# Mutations in a minibinder against an Asp23/Gls24 family protein

The target is an Asp23/Gls24 family envelope stress response protein from Metamycoplasma.

Target sequence: MNLENIKEIIISNIEMIAGIAGFRSITNDDDTKLDSRNIVIEESLEFPKILNVSIGLVLITNVSAKHIVEEIHQIITYELSKSEYVLGKLEIYIKGTK

Starting binder sequence: QELIELVIDLLKDFADEPKLSNSVYVIFEYDDEENIIIVTFTPNSGGDTTEIIIYFYLDKDDEDLEKFKERLEKFDSKFIKIELKQ

The two are predicted to dock like this:
Amino acid sequence: MNLENIKEIIISNIEMIAGIAGFRSITNDDDTKLDSRNIVIEESLEFPKILNVSIGLVLITNVSAKHIVEEIHQIITYELSKSEYVLGKLEIYIKGTK
Amino acid sequence: QELIELVIDLLKDFADEPKLSNSVYVIFEYDDEENIIIVTFTPNSGGDTTEIIIYFYLDKDDEDLEKFKERLEKFDSKFIKIELKQ
Repeated sequence: MNLENIKEIIISNIEMIAGIAGFRSITNDDDTKLDSRNIVIEESLEFPKILNVSIGLVLITNVSAKHIVEEIHQIITYELSKSEYVLGKLEIYIKGTK
Repeated sequence: QELIELVIDLLKDFADEPKLSNSVYVIFEYDDEENIIIVTFTPNSGGDTTEIIIYFYLDKDDEDLEKFKERLEKFDSKFIKIELKQ
């Protein structure tokens, strides 16, 4: 399974999580991009087969941030366990609540 | 103010269940220059080594930040390390 297919599966599963009101850019700017900058999955430049994931979120009011982060982590590690890739760093940017 | 409440809820969740996956402990930091609260989950040396970092983007108008820092300092758990930058 190639990296782009793995990324698509991970992104699709993360986008289905209940409790996330929306996704936002991981940067401080508000520009819109053709490529999603809301969920970024990149192979480490230092270590092949290590993926780093960055996600910008807006959470629904009164949801547990811990449980959302745990669900994201579980999705990524499960999908990567079927491949040669391993998760290196998971960064989550909480931009607000709705 | 709503993001500070999320951080407080996160702190309480760790008091009830002190680990996120295989993390050893959690570090809470405030970065005054970026006006963010950074929560870092320290990886388990023997298992999943994933570093998990959560950034809470505060509004510049959050007047209760000092009360939040006081609550962090009062929190007692062997799995939570409180580290306030600046």

All structures and binding outcomes here are computed predictions, not measurements.

1. What happens when the binder takes Gln1 to Ser, Leu10 to Phe and Tyr57 to Ser? Predicted binding is about the same, so the starting binder remains the parent sequence. In the first helix, Phe10 reaches the target's Ala65 as well as Lys66. Ser57 keeps its backbone hydrogen bond to the target's Ile94 but loses the ring's contacts with Tyr93 and Lys95. Gain and loss may cancel.

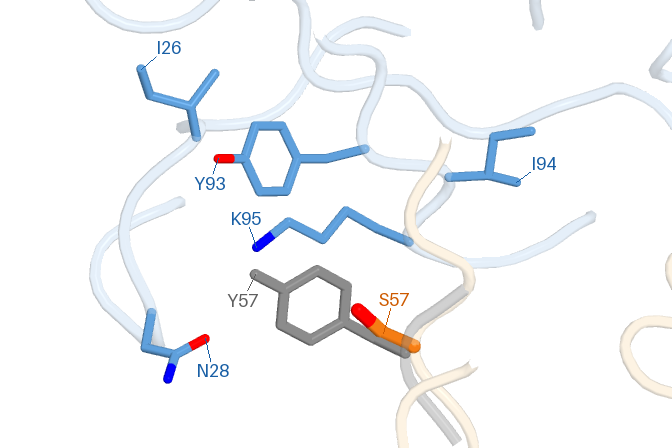
Tyr57 to Ser near the target's Tyr93, Ile94 and Lys95, with the old side chain gray, the new one orange and target residues blue. Dashes in these pictures mark polar contacts in a single prediction; the text goes by what most predictions agree on, which may be fewer bonds.

2. How does Phe56 to Tyr, in the third strand, fare? It is predicted to bind worse and is dropped. Both rings touch the target's Ile94, though binder contacts with its Lys66, Glu70 and Gly88 disappear elsewhere. The added hydroxyl may suit this nonpolar spot poorly.

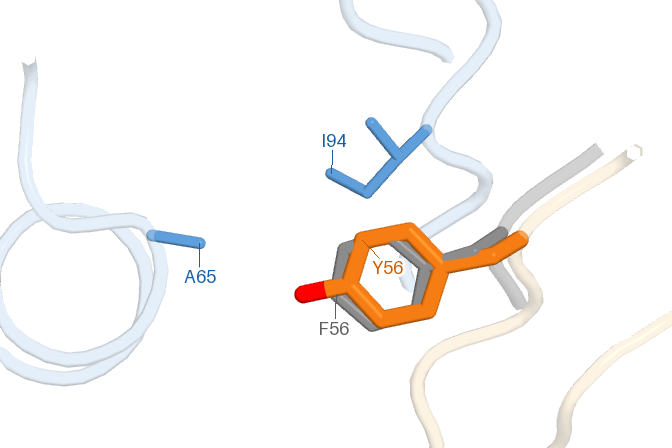
Phe56 to Tyr beside the target's Ala65 and Ile94.

3. What does Leu3 to Met do in the first helix? This design is predicted to bind more tightly and becomes the parent sequence. Leucine touched only the target's Gly96, while the longer, flexible methionine also reaches Ile94. That extra hydrophobic contact probably explains the gain.

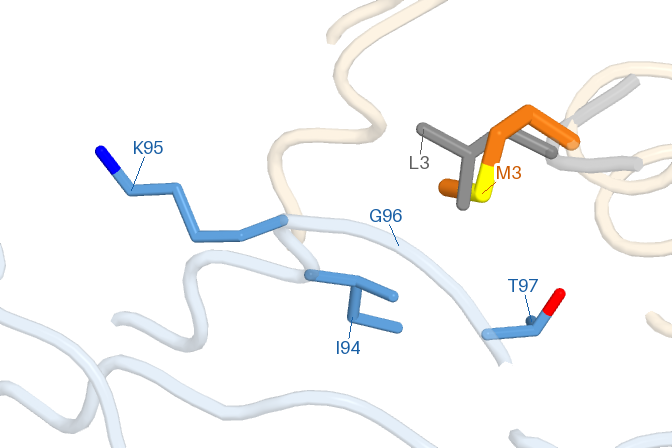
Leu3 to Met beside the target's Ile94, Lys95, Gly96 and Thr97.

4. And Asp13 to Glu, in the same helix? Predicted binding hardly moves, and Asp13 stays. Either acid hydrogen-bonds to the target's Ser64 and lies against Lys66, so the extra length seems immaterial.

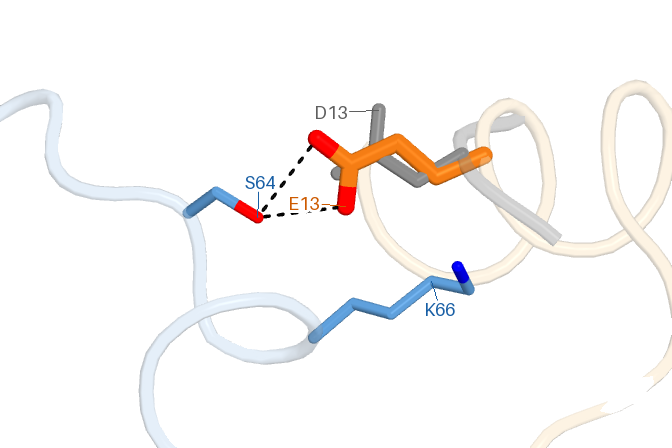
Asp13 to Glu beside the target's Ser64 and Lys66.

5. What if Asp13 to Glu comes with Thr50 to Ser and Ile54 to Val? The design is predicted to bind about as well as the parent sequence, which stands. In its loop, Ser50 still touches the target's Leu87 but loses the hydrogen bond to that residue's backbone. In the third strand, Val54 keeps the target's Ile94 and loses Val69. These small trims appear tolerable.

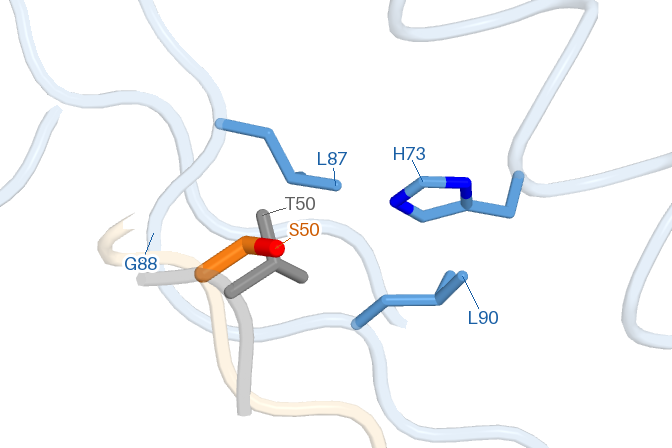
Thr50 to Ser near the target's His73, Leu87, Gly88 and Leu90.

6. How do Glu2 to Pro, Leu10 to Phe and Phe14 to Leu work together? The result is predicted to bind better, and all three are carried forward. Phe10 adds the target's Ala65 to its Lys66 contact, Leu14 still meets Lys66, and Pro2 has no steady partner. Moving the ring one helical turn may improve the fit, but Phe10 brought no net gain in design 1, and no mutation can be credited alone.

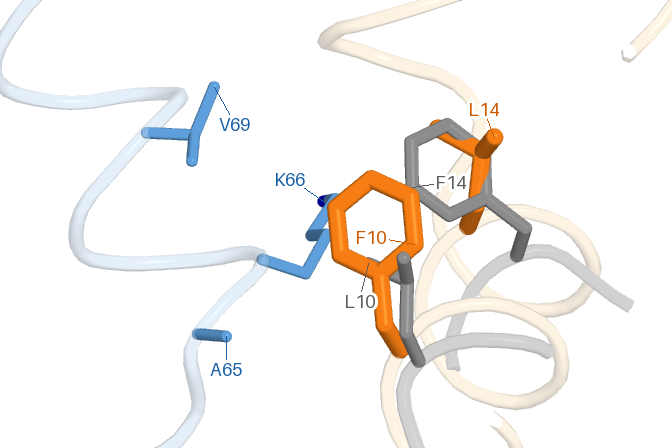
Leu10 to Phe and Phe14 to Leu near the target's Ala65, Lys66 and Val69.

7. What follows from Met3 to Lys, Phe10 to Trp and Tyr57 to Lys? Binding is predicted to be weaker, and the mutations are discarded. The binder shifts, with bulky Trp10 reaching the target's Leu59, Val63, Ile94 and Thr97. Lys3 loses methionine's contacts, and Lys57 only grazes the target's Ile94, without the backbone hydrogen bond. Charged side chains may be poor substitutes here, or tryptophan may displace the binder.

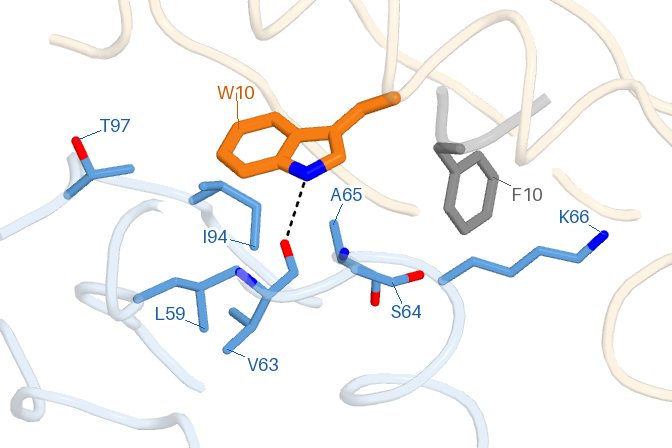
Phe10 to Trp among the target's Leu59, Val63, Ala65, Ile94 and Thr97.

8. What about Asp13 to Ser, Pro43 to His, Thr50 to Asp and Tyr57 to Met? This design is predicted to bind worse, so the parent sequence holds. Ser13 loses the hydrogen bond to the target's Ser64, and Met57 loses the target's Tyr93. His43 still touches the target's His73, while Asp50 trades a hydrogen bond with the target's Leu87 for one with His73. The cost cannot be assigned to one mutation.

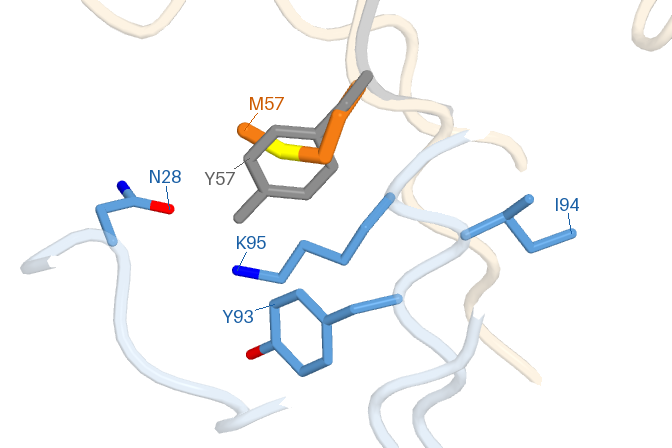
Tyr57 to Met near the target's Tyr93, Ile94 and Lys95.

9. Do Glu17 to Arg, Glu51 to Gln and Ile52 to Leu make a difference? Predicted binding is much the same, and none is kept. Arg17 and Gln51 retain their backbone hydrogen bonds to the target, which may explain why the charge changes are tolerated. Leu52 stays against the target's Leu90 and exchanges His73 for Val69.

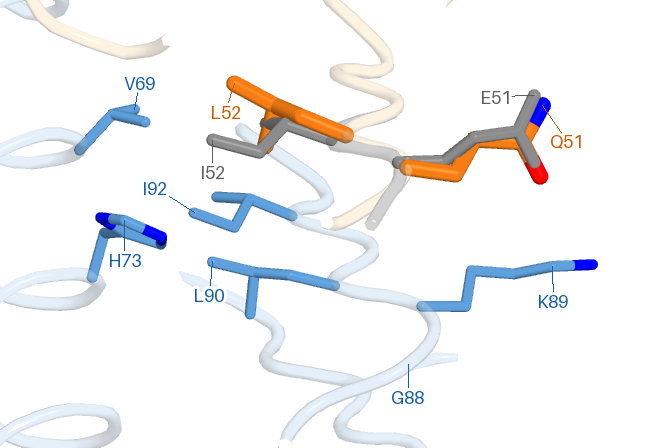
Ile52 to Leu and Glu51 to Gln near the target's Val69, His73, Gly88 and Leu90.

10. What comes of Glu34 to Lys? There is no real change in predicted binding, and the parent sequence stays. This loop position makes no steady target contact with either charge.

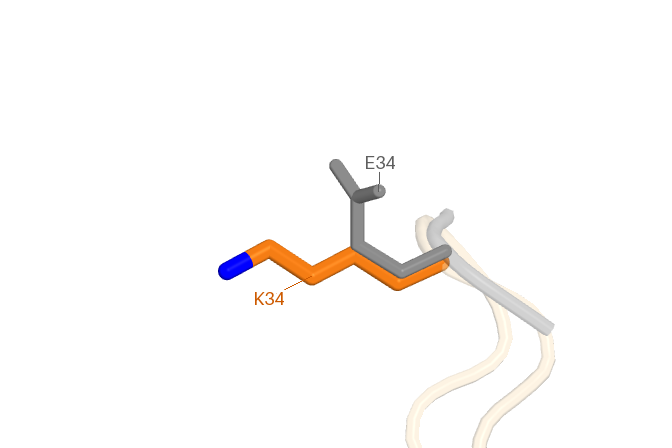
Glu34 to Lys, with no target residue close enough to draw.

11. How does the binder respond to Gln1 to Ser, Asp13 to Glu and Ile54 to Val? It is predicted to bind about equally well, and these are left behind. Ser1 loses a hydrogen bond to the backbone of the target's Asn62. Glu13 keeps its partners, and Val54 touches both the target's Val69 and Ile94, so a slightly smaller hydrophobic residue seems sufficient.

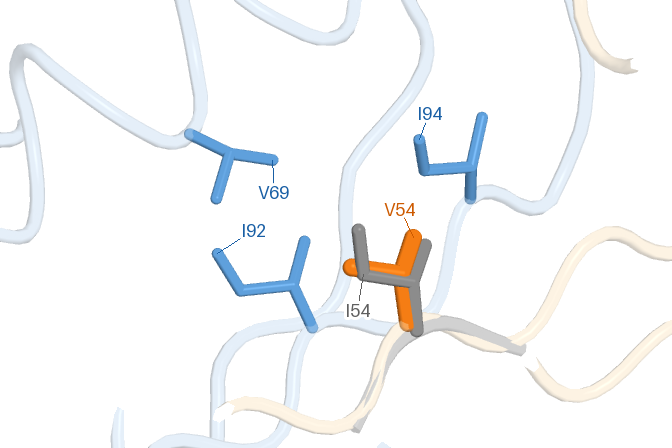
Ile54 to Val near the target's Val69, Ile92 and Ile94.

12. What is the effect of Asp9 to Gln, Glu34 to Lys, Phe41 to Tyr and Thr42 to Ile? Tighter binding is predicted, making this the parent sequence. In the second strand, Tyr41 gains a hydrogen bond to the target's Glu70, which phenylalanine cannot make without a hydroxyl. The binder's Leu20 loses the target's Val69 and Glu70, and the other mutated positions have no steady target contacts. The new bond is a plausible cause, though Tyr41 is not tested alone.

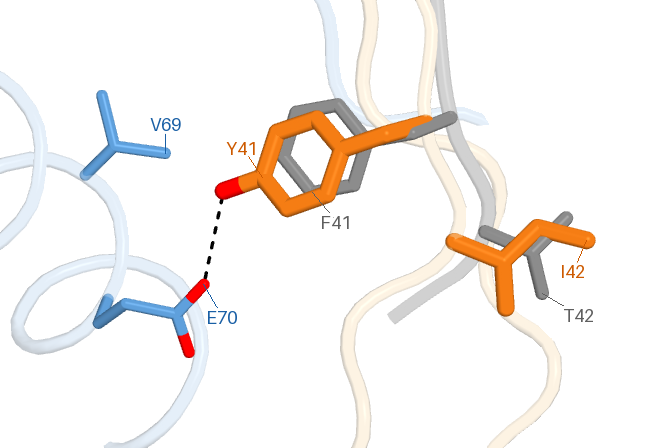
Phe41 to Tyr and Thr42 to Ile near the target's Val69 and Glu70.

13. Where do Leu6 to Phe, Pro43 to Gln and Ile53 to Thr lead? The design is predicted to bind more weakly and is set aside. Phe6 leaves the target's Ala65 for Leu59, Thr61, Val63 and Thr97. Thr53 keeps its backbone pairing but loses the target's Glu91. Gln43 scarcely reaches the target's His73, which also loses contacts with the binder's Asp48 and Ile52. Those losses may outweigh the ring's new contacts.

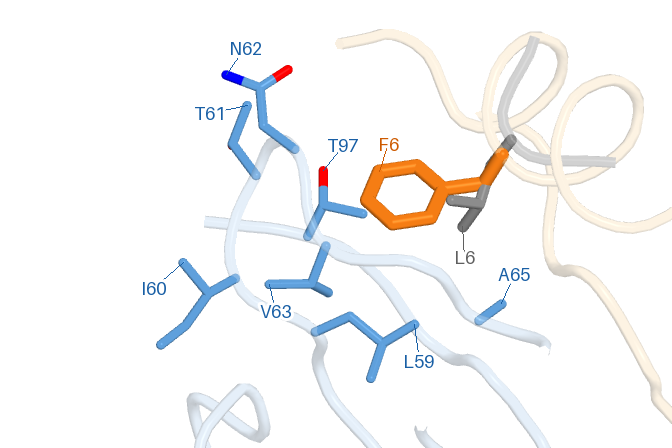
Leu6 to Phe near the target's Leu59, Thr61, Val63, Ala65 and Thr97.

14. What happens with Thr50 to Ala, Ile52 to Val and Ile54 to Val? The binder is predicted to bind worse, and the parent sequence is retained. Ala50 and Val54 keep their partners, but Val52 loses the target's Val69 and His73, holding only Leu90. Since Val54 was tolerated earlier, shortening position 52 or 50 is the likelier cause.

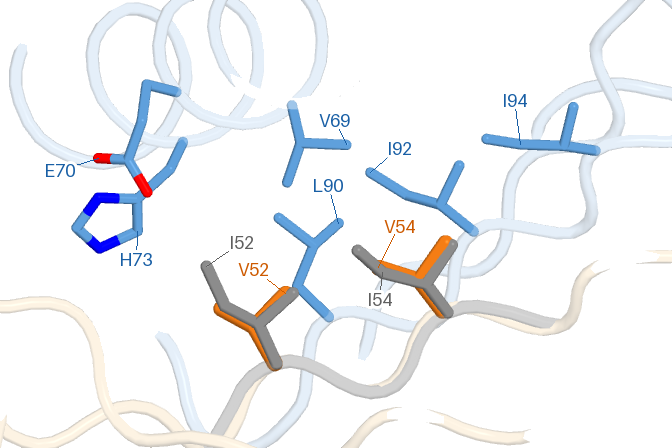
Ile54 to Val and Ile52 to Val near the target's Val69, His73, Leu90 and Ile94.

15. How about Asp13 to Glu, Glu51 to Arg, Ile54 to Thr and Tyr57 to Gln? Weaker binding is predicted, so none is adopted. Glu13 keeps its contacts, but Arg51 loses the backbone hydrogen bond to the target's Leu90. Polar Thr54 loses the target's Val69, and Gln57 loses the target's Tyr93. Together these may loosen the strand pairing.

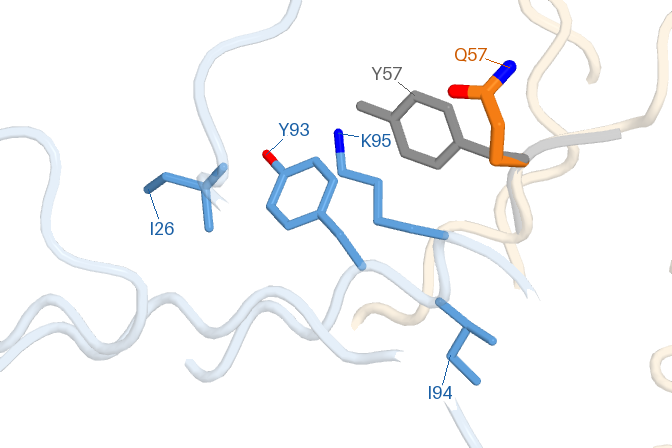
Tyr57 to Gln near the target's Tyr93, Ile94 and Lys95.

16. What do Asp13 to Glu, Asp48 to Leu and Thr50 to Ala produce? This design is predicted to bind more weakly and is not kept. Glu13 and Ala50 hold their contacts, but Leu48 cannot replace aspartate's hydrogen bond and loses the target's His73 altogether. That may be the cost, although the bond also vanished without penalty in design 5, and Ala50 could contribute.

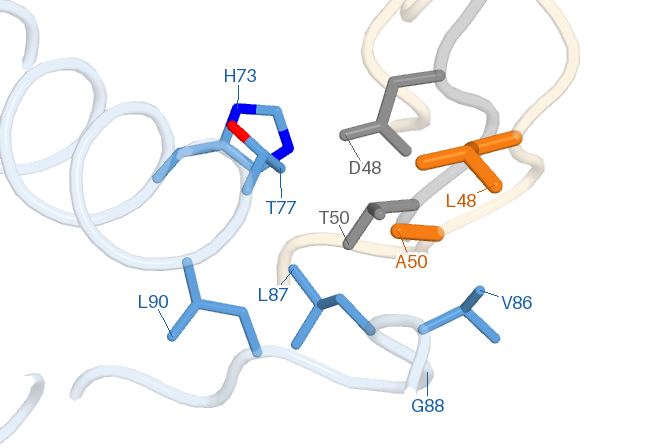
Thr50 to Ala and Asp48 to Leu near the target's His73, Thr77 and Leu87.

Design 12, which includes the mutations of designs 3 and 6, is the best overall and is predicted to bind far better than the starting binder.

Final binder sequence: QPMIELVIQFLKDLADEPKLSNSVYVIFEYDDEKNIIIVTYIPNSGGDTTEIIIYFYLDKDDEDLEKFKERLEKFDSKFIKIELKQ

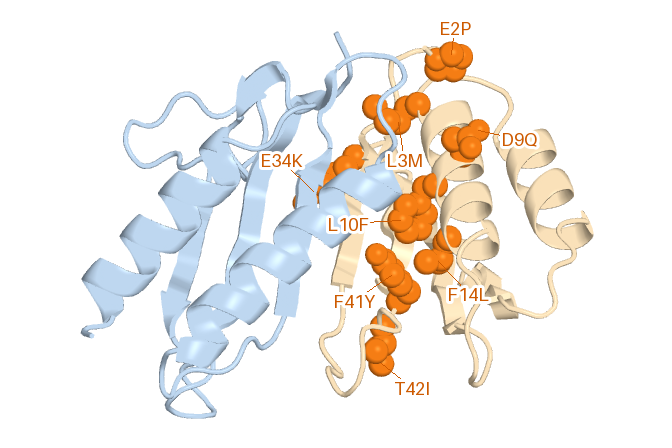
The final complex, with the target pale blue, the binder pale orange and side chains that differ from the start as orange spheres.

What does this target want? The predictions favor a binder whose residues 51 to 57 pair through their backbone with the target's Leu90, Ile92 and Ile94. Hydrophobic side chains line this strand: Ile or Leu at 52, Ile or Val at 54 and Phe at 56. The binder's Tyr55 and Tyr57 lie against the target's Tyr93, though Ser57 was tolerated in one combination.

In the binder's first helix, the predictions favor Met3 reaching the target's Ile94, Phe10 with Leu14 by its Ala65 and Lys66, and an acid at 13 for its Ser64. The best design also has Tyr41 bonding to the target's Glu70, and Pro43 and Asp48 against its His73.

They disfavor Tyr at binder position 56. Less certainly, because these mutations came in groups, they disfavor Lys at 3 or 57, larger side chains than Leu6 and Phe10, Leu48, Ala50, Arg51, Val52, and Thr at 53 or 54.